# Designing a minibinder against an SDR family NAD(P)-dependent oxidoreductase from Neobacillus drentensis

Target: MAAKGFPGDVSSVESLQTAIIAVIKTYGKIDVLLYNAAAGRPSKPTSLSVDQLVEDFKISVAGALTSVKEVIPFMENGTILLTGGGLALQPYADYASLAIGKAGIRNLAFSLHQELSPKGIYVGTLTIKGFVQEGTYFSPENIANTFYSMYENQNETEIMFEER

Starting binder: MTDEQREELEKQAKLLRKAMAKLAKMLAEELDIPVAVSVSPDGGRVPIIVVNNGEEGESFDDVFADV

Folding the sequences together gives this model.
């Protein structure tokens, strides 16, 4: 099995478009988009600069929209998976910018599902309600397996990934 | 600013990249299809769009090790 990297900057519409165009030129189609990028240095809301919030949002949310818009003309019954986080639902003040991004990506996932489901494109988001940690329920392996189940089942827009 | 919180966020980003790499590998092994992955490396904004299932190209593990 082989792979190919196409460098780009998710905060730059032109850079991201260029990278995705190169993928399509190489492979002719895209069946699955996994959008995992997020940003937000720790900062309480009133200590967070407006410019930094905007820059973080370009990475956490706007880049996903750019990516979706570029790939959907080349998807036939394709899949879009978006990494979410519990900060969308239970924010901590110390992570204000990241939490805004997670709320944004969650909302975007539901909007995209409504628009794209009739076109045969599954949109799903995994709301990870905990810190990722090797050897625990929140291991990278368990997260990957849950995303894979979402790809196979394609019946829920949002899966809550939480330890019961 | 809290250095411990920054270090934890960087660790989280790295572990999520591992999850994305594993997911992309699973998809490629079962499906003979291209997969696009957007990955934000620690401290950077360069997405890695990994497309699986080419016979020509770099090793999958090598591409993800560089992010």
């Amino acid at each position: 099995m082989a792979a190919k990297g196409f460098p780009g900057d998710v905060s730059s519409v032109e850079s991201l478009q260029t990278a995705i165009i190169a993928v399509i030129k190489t492979y002719g189609k895209i069946d699955v988009l996994l959008y995992n990028a997020a940003a937000g240095r720790p900062s309480k809301p009133t200590s967070l600069s407006v410019d930094q919030l905007v820059e973080d949002f370009k990475i956490s949310v706007a880049g996903a929209l750019t990516s979706v818009k570029e790939v959907i003309p080349f998807m036939e019954n394709g899949t879009i998976l978006l990494t979410g986080g519990g900060l969308a639902l239970q924010p901590y003040a110390d992570y204000a910018s990241l939490a805004i991004g997670k709320a944004g990506i969650r909302n975007l996932a539901f909007s995209l599902h409504q628009e794209l489901s009739p076109k045969g494109i599954y949109v799903g988001t995994l709301t990870i309600k905990g810190f990722v940690q090797e050897g625990t329920y929140f291991s990278p392996e368990n997260i990957a397996n849950t995303f894979y189940s979402m790809y196979e089942n394609q019946n829920e827009t949002e899966i809550m990934f939480e330890e019961r | 600013m809290t250095d411990e919180q920054r270090e934890e966020l960087e660790k989280q980003a790295k572990l999520l990249r591992k999850a994305m790499a594993k997911l992309a590998k699973m998809l490629a092994e079962e499906l003979d299809i291209p997969v696009a992955v957007s990955v934000s490396p620690d401290g950077g904004r360069v997405p890695i769009i990994v497309v699986n299932n080419g016979e020509e190209g770099e090793s999958f593990d090598d591409v993800f090790a560089d992010v």

Every structure and outcome here was computed, so treat the effects as likely but untested predictions.

## 1. L15H/P47I

We began with L15, in the binder's first helix, resting against target V132, E134 and P140, and loop residue P47, grazing target F6, P7 and G8. The modelled interface deteriorated, and we kept the starting design. H15 hydrogen-bonded to the target's V132 backbone, but I47 had no stable partner, and binder I33 and V35 lost contacts as the pose shifted. Perhaps proline had been bracing its loop.

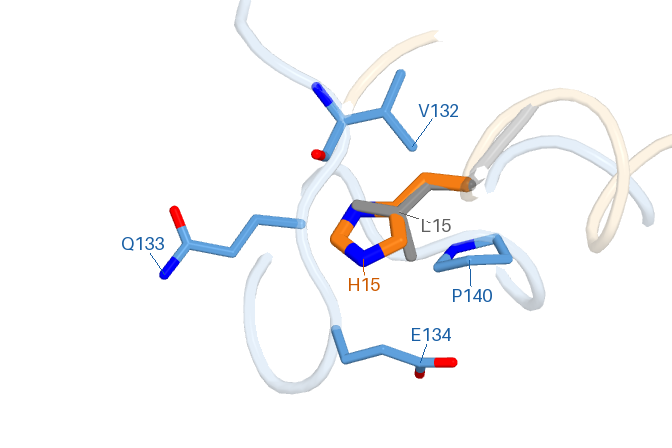
L15H beside target V132, Q133, E134 and P140, with the old side chain gray, the new one orange and target residues blue. Only one of the repeated predictions is pictured each time, with dashes for its possible hydrogen bonds; a bond that most other predictions lack is treated as absent in the text.

## 2. T2K/L27E/A28V

Binder T2 had no regular partner. In the first helix, L27 lay against target L34, Y148 and Y151, and A28 against target M1. Computed binding fell sharply, and we dropped the changes. No reliable pose emerged. A charge in that hydrophobic patch is a plausible cause, though crowding at 28 could also have contributed.

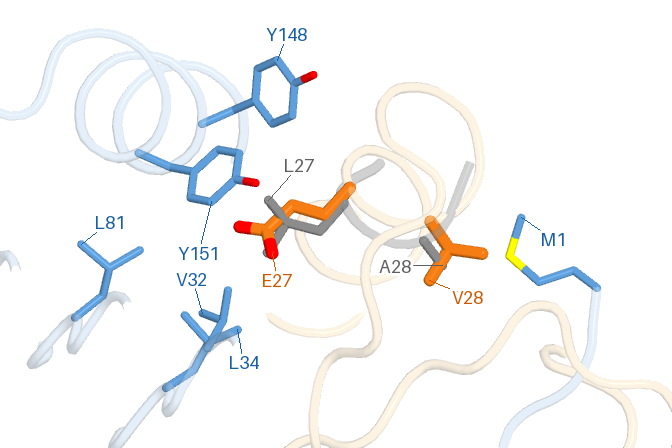
L27E/A28V near target M1, L34, Y148 and Y151.

## 3. E30P/V50L/N52W

Binder E30 hydrogen-bonded to target Y148, while V50 and N52, on the second strand, skimmed the target's N-terminal residues. The changes were predicted to be harmless but brought no gain, and like every tie, this one was set aside. W52 covered target M1, A2 and A3, possibly offsetting the hydrogen bond lost with P30.

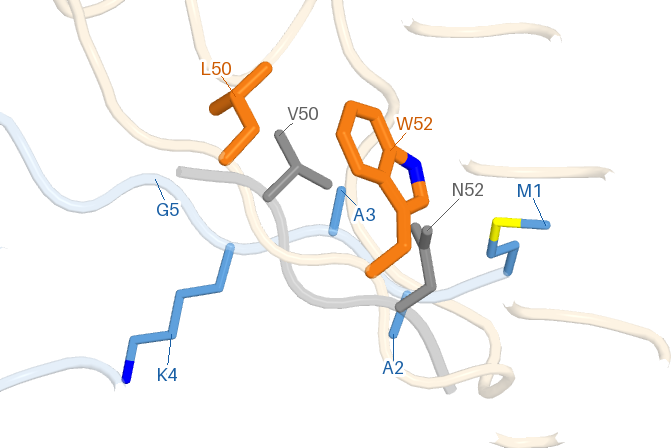
V50L/N52W along target M1 through G5.

## 4. Q12F/A19V/M20N

Now to the middle of the first helix. Q12 touched target F131 and hydrogen-bonded to the V132 backbone, A19 met target P140 and I143, and M20 met target N36 and F147. This combination was expected to hurt badly and was discarded. The binder had no dependable placement. Valine may have crowded a tight spot, or asparagine may have suited the nonpolar surface poorly.

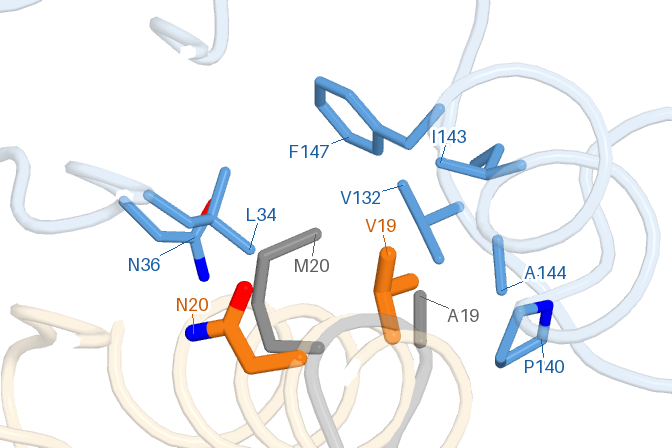
A19V/M20N near target N36, P140, I143 and F147.

## 5. K22H/L23G

Further along, binder K22 touched target E141 and A144, and L23 nestled among target L34, A144, F147 and Y148. Computed binding held level. Glycine gave up nearly all of that packing, but binder M20 reached target L34, and binder M26 reached target A144 and N145. The neighbours may have compensated.

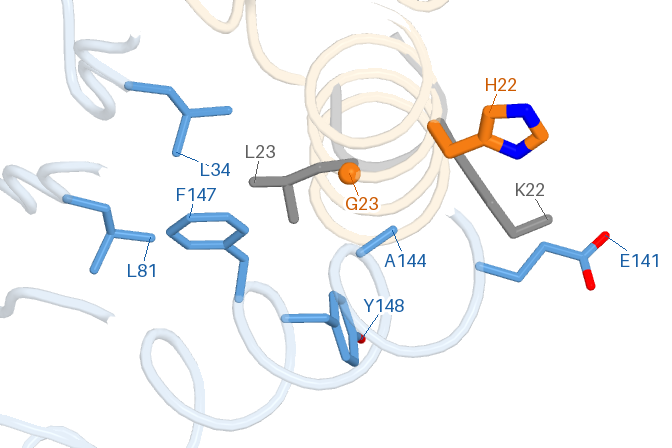
K22H/L23G facing target L34, E141, A144, F147 and Y148.

## 6. L31I/V37L

Binder L31, just past the helix, leaned on target Y151, and V37, in the first strand, on target L34. The modelled interface came out about even. Both contacts faded, and binder S38 lost its backbone hydrogen bond to target N36. The contacts don't explain why this cost so little.

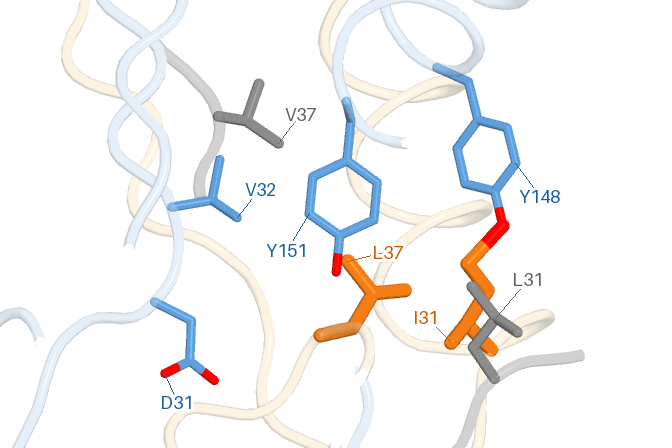
L31I/V37L near target D31, V32, Y148 and Y151, with the old binder overlaid on the new pose.

## 7. G54P/E58A

Both positions sit in a binder loop: G54 brushed target M1 and A2, and E58 paired its backbone with target A3. The predicted effect was neutral. A58 kept that hydrogen bond, presumably because it needs no particular side chain.

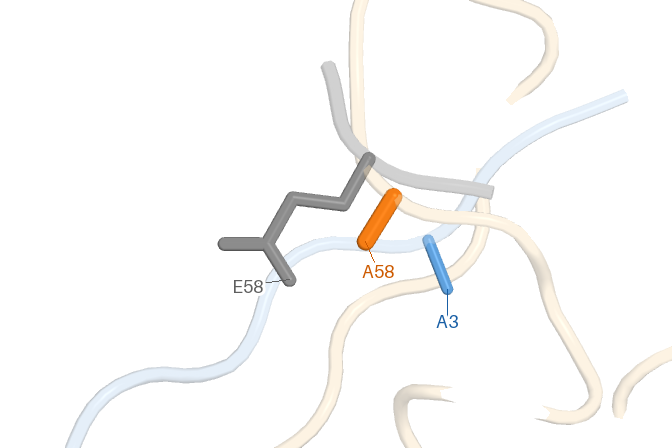
E58A beside target A3.

## 8. M26K/P34V

Binder M26, in the first helix, touched target Y148, and P34, in the first strand, touched target Y27 and K29. The modelled interface improved, and this became the best design so far.

K26 still lay against target Y148. V34 now faced target V32 and L34, taking over from binder V35, while binder L27 gained target V32 and binder D32 gained target K29. Valine favors strands and supplies the backbone NH that proline lacks, so the strand may have settled into a better alignment. Neither change was tested alone, however.

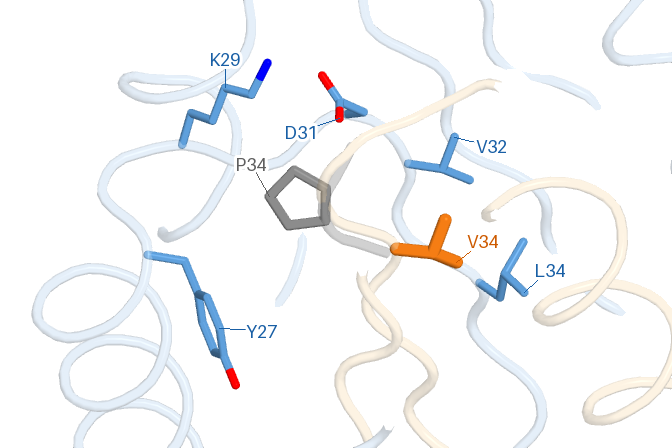
P34V among target Y27, K29, D31, V32 and L34.

## 9. E30K/V51M

With those two changes in place, binder E30 still hydrogen-bonded to target Y148, and V51 touched target M1. Computed binding hardly moved. K30 lost the hydrogen bond and M51 spread over target M1, A2 and A3, perhaps an even trade.

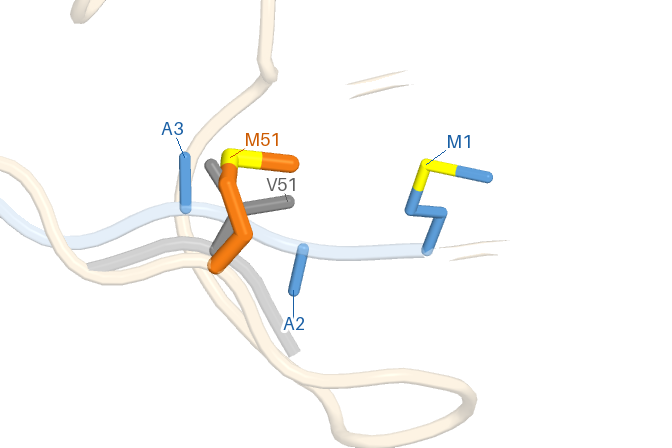
V51M beside target M1, A2 and A3.

## 10. L23W/A28L/L31F

Here all three binder side chains grew. L23 had sat among target L34, A144, F147 and Y148, A28 against target M1, and L31 against target D31 and Y151. The changes were predicted to be very harmful and were rejected. No convincing complex formed, plausibly through overcrowding. Position 23 had tolerated shrinking, and both designs that enlarged A28 lost their pose, though each carried other suspects.

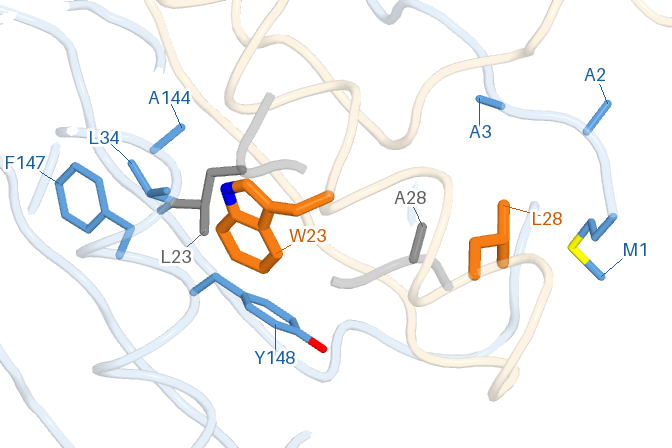
L23W/A28L near target M1, L34, A144, F147 and Y148.

## 11. Q12W/A36Y

Binder Q12 touched target F131 and hydrogen-bonded to the V132 backbone, and A36, in the first strand, met target L34. The pair was expected neither to help nor to hurt. W12 retained only target F131, and Y36 made glancing contacts. Since a large aromatic fitted at 12, A19V and M20N became the likelier culprits in design 4.

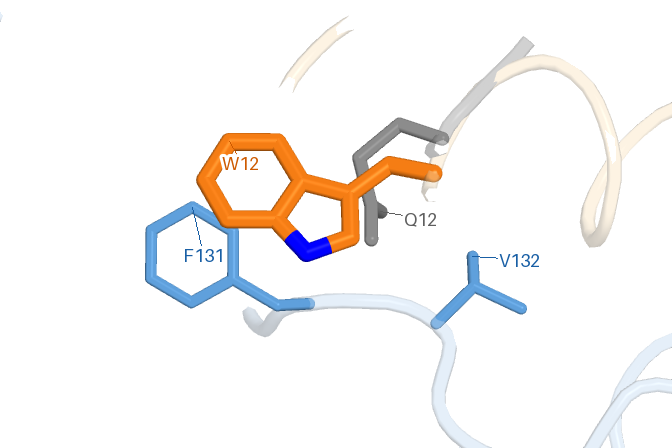
Q12W beside target F131 and V132.

## 12. L9E/L15I/L31K

Three binder leucines changed: L9 touched target R41, P42 and Y95, L15 touched target V132, E134 and P140, and L31 touched target D31 and Y151. The modelled interface was no better or worse. E9 largely let go, while I15 and K31 kept the old partners. Lysine's long carbon chain can probably stand in for leucine here.

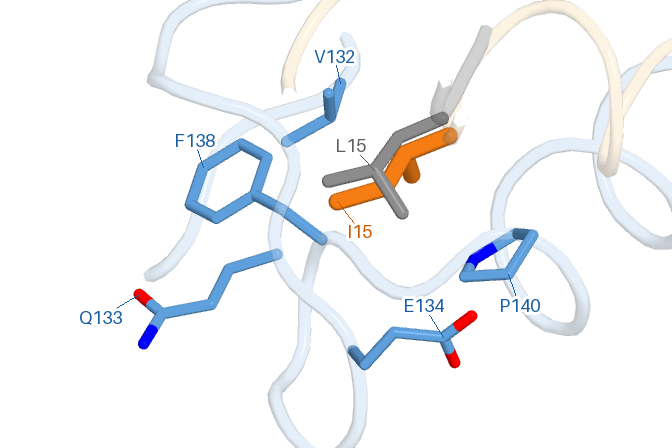
L15I against target V132, Q133, E134 and P140.

## 13. M20L/S38I

Binder M20 contacted target L34, N36 and F147, and S38, just beyond the first strand, hydrogen-bonded to target N36. Computed binding stayed about the same. L20 lost target F147 but remained hydrophobic, which may be what matters there. I38 met target L33 and Y35 and paired its backbone with target L34 and N36.

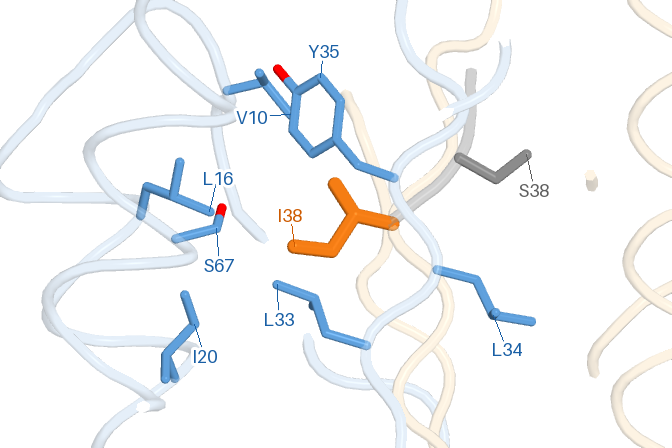
S38I near target L33, L34 and Y35.

## 14. G54W/G57M

Of these two binder loop glycines, G54 paired its backbone with target M1, and G57 grazed target A2. Replacing them was predicted to be harmless. M57 reached target A3, while W54 found no lasting partner and several binder residues released target M1. New contacts from binder I48 and V67 may have made up the difference.

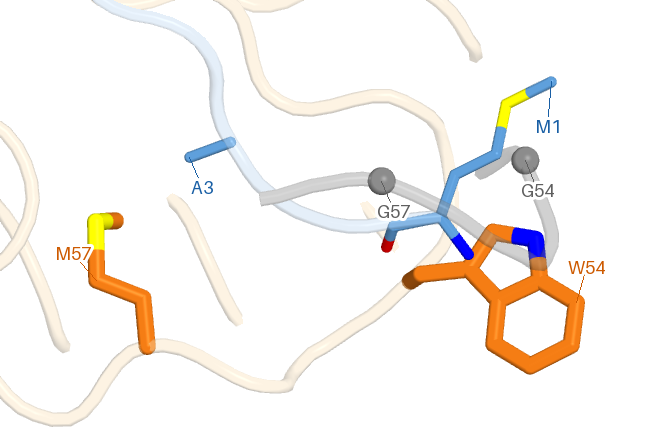
G54W/G57M near target M1 and A3, with the old binder overlaid on the new pose.

## 15. S38I/I48L/V51P

Binder S38 hydrogen-bonded to target N36. On the second strand, I48 paired with the backbone of target F6 and touched target F6, L16 and A19, while V51 touched target M1. The modelled interface held its ground. L48 and P51 made only faint contacts, but I38 settled against target L16, L33 and Y35, possibly covering the loss.

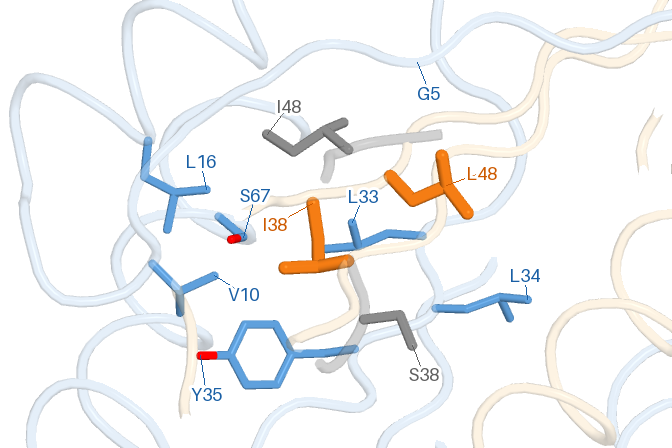
S38I/I48L near target G5, L16, L33 and Y35.

## 16. K18E/E30N

Back on the first helix, K18 formed a salt bridge with target E134 and touched target P140, and E30 hydrogen-bonded to target Y148. Computed binding was essentially unchanged. E18 now faced a like charge, and N30 scarcely reached the tyrosine. Apparently neither polar interaction was essential.

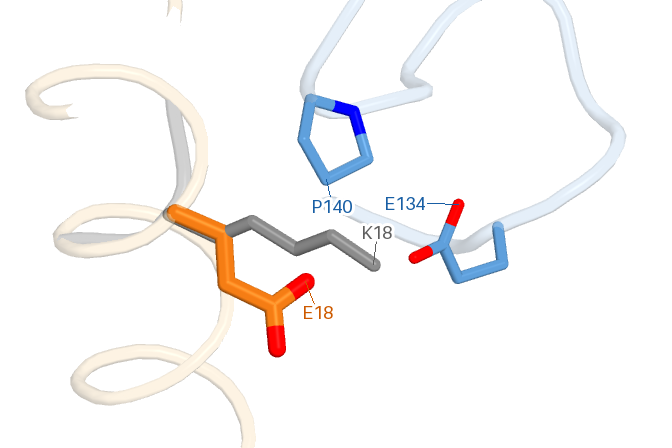
K18E beside target E134 and P140.

## 17. L15Y/G44Y

Binder L15 rested on target V132, E134 and P140, while loop residue G44 had no consistent partner. The predicted effect was again neutral. Y15 kept those contacts and added target Q133, and Y44 stayed unengaged. With isoleucine and tyrosine both accepted at 15, suspicion in design 1 leaned toward P47I, although histidine was not cleared.

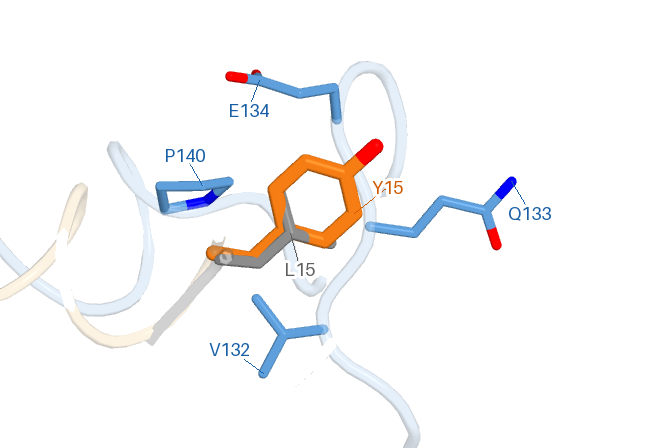
L15Y against target V132, Q133, E134 and P140.

## 18. Q5E/D42N/F60I

Binder Q5, early in the first helix, touched target P42, loop residue D42 had no steady partner, and F60, in the second helix, touched target A3. Computed binding went up, making this the best design so far.

E5 stayed on target P42, N42 remained free, and I60 contacted target M1, A2 and A3. The smaller, branched side chain may fit the target's N-terminus more closely, but the credit belongs to the three changes together.

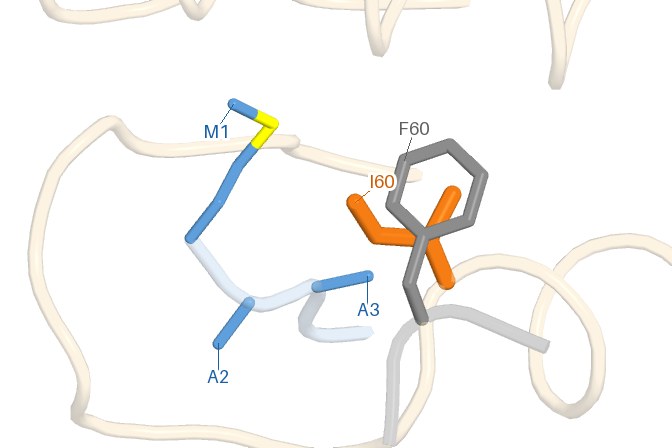
F60I beside target M1, A2 and A3.

## 19. I48L/V51P

On that new background, binder I48 paired with the backbone of target F6 and touched target F6, L16 and A19, while V51 brushed target A2 and A3. The changes were predicted to be harmful, and we left them out.

L48 touched target F6 and V23, P51 disengaged, and backbone hydrogen bonds from binder positions 48, 52 and 54 disappeared. Leucine and proline both suit strands less well than the residues they replaced, so the pairing probably frayed. Design 15 had absorbed the same pair, but with S38I and a different background.

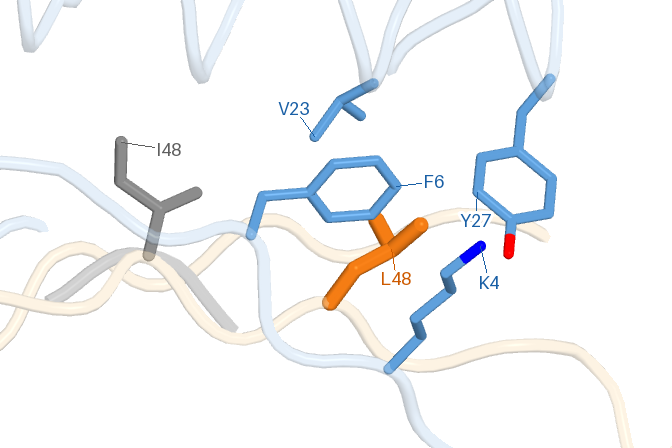
I48L near target K4, F6, V23 and Y27, with the old binder overlaid on the new pose.

## What this target wants

The best design overall was design 18, carrying Q5E/M26K/P34V/D42N/F60I. Its interface was confidently modelled, and its predicted binding was far better than at the start.

Final binder: MTDEEREELEKQAKLLRKAMAKLAKKLAEELDIVVAVSVSPNGGRVPIIVVNNGEEGESIDDVFADV

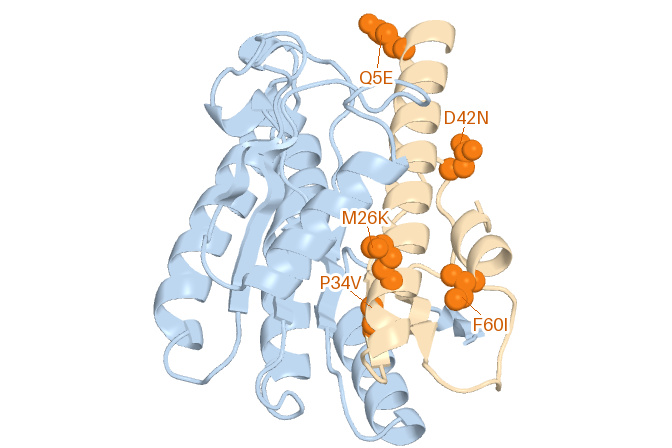
The final complex, with the target pale blue, the binder pale orange and side chains that differ from the start as orange spheres.

The predictions favored a helix with a nonpolar face, with binder A19, M20, L23 and L27 covering target L34, P140, I143, F147, Y148 and Y151. They favored keeping positions 19 and 28 small and positions 20 and 27 hydrophobic, and avoiding great bulk at 23. These preferences are inferred from grouped changes.

They also favored backbone pairing along two stretches: binder 33 to 38 with target D31 to N36, and binder 48 to 54 with target M1 to F6. Branched residues such as binder V34 and I48 appeared to suit those strands, with I60 covering the target's N-terminus. Proline looked best avoided at 34 and 51, and best retained in the loop at 47.

Binder positions 15, 18 and 30 accepted varied side chains, and extra bulk around the edges brought no predicted gain.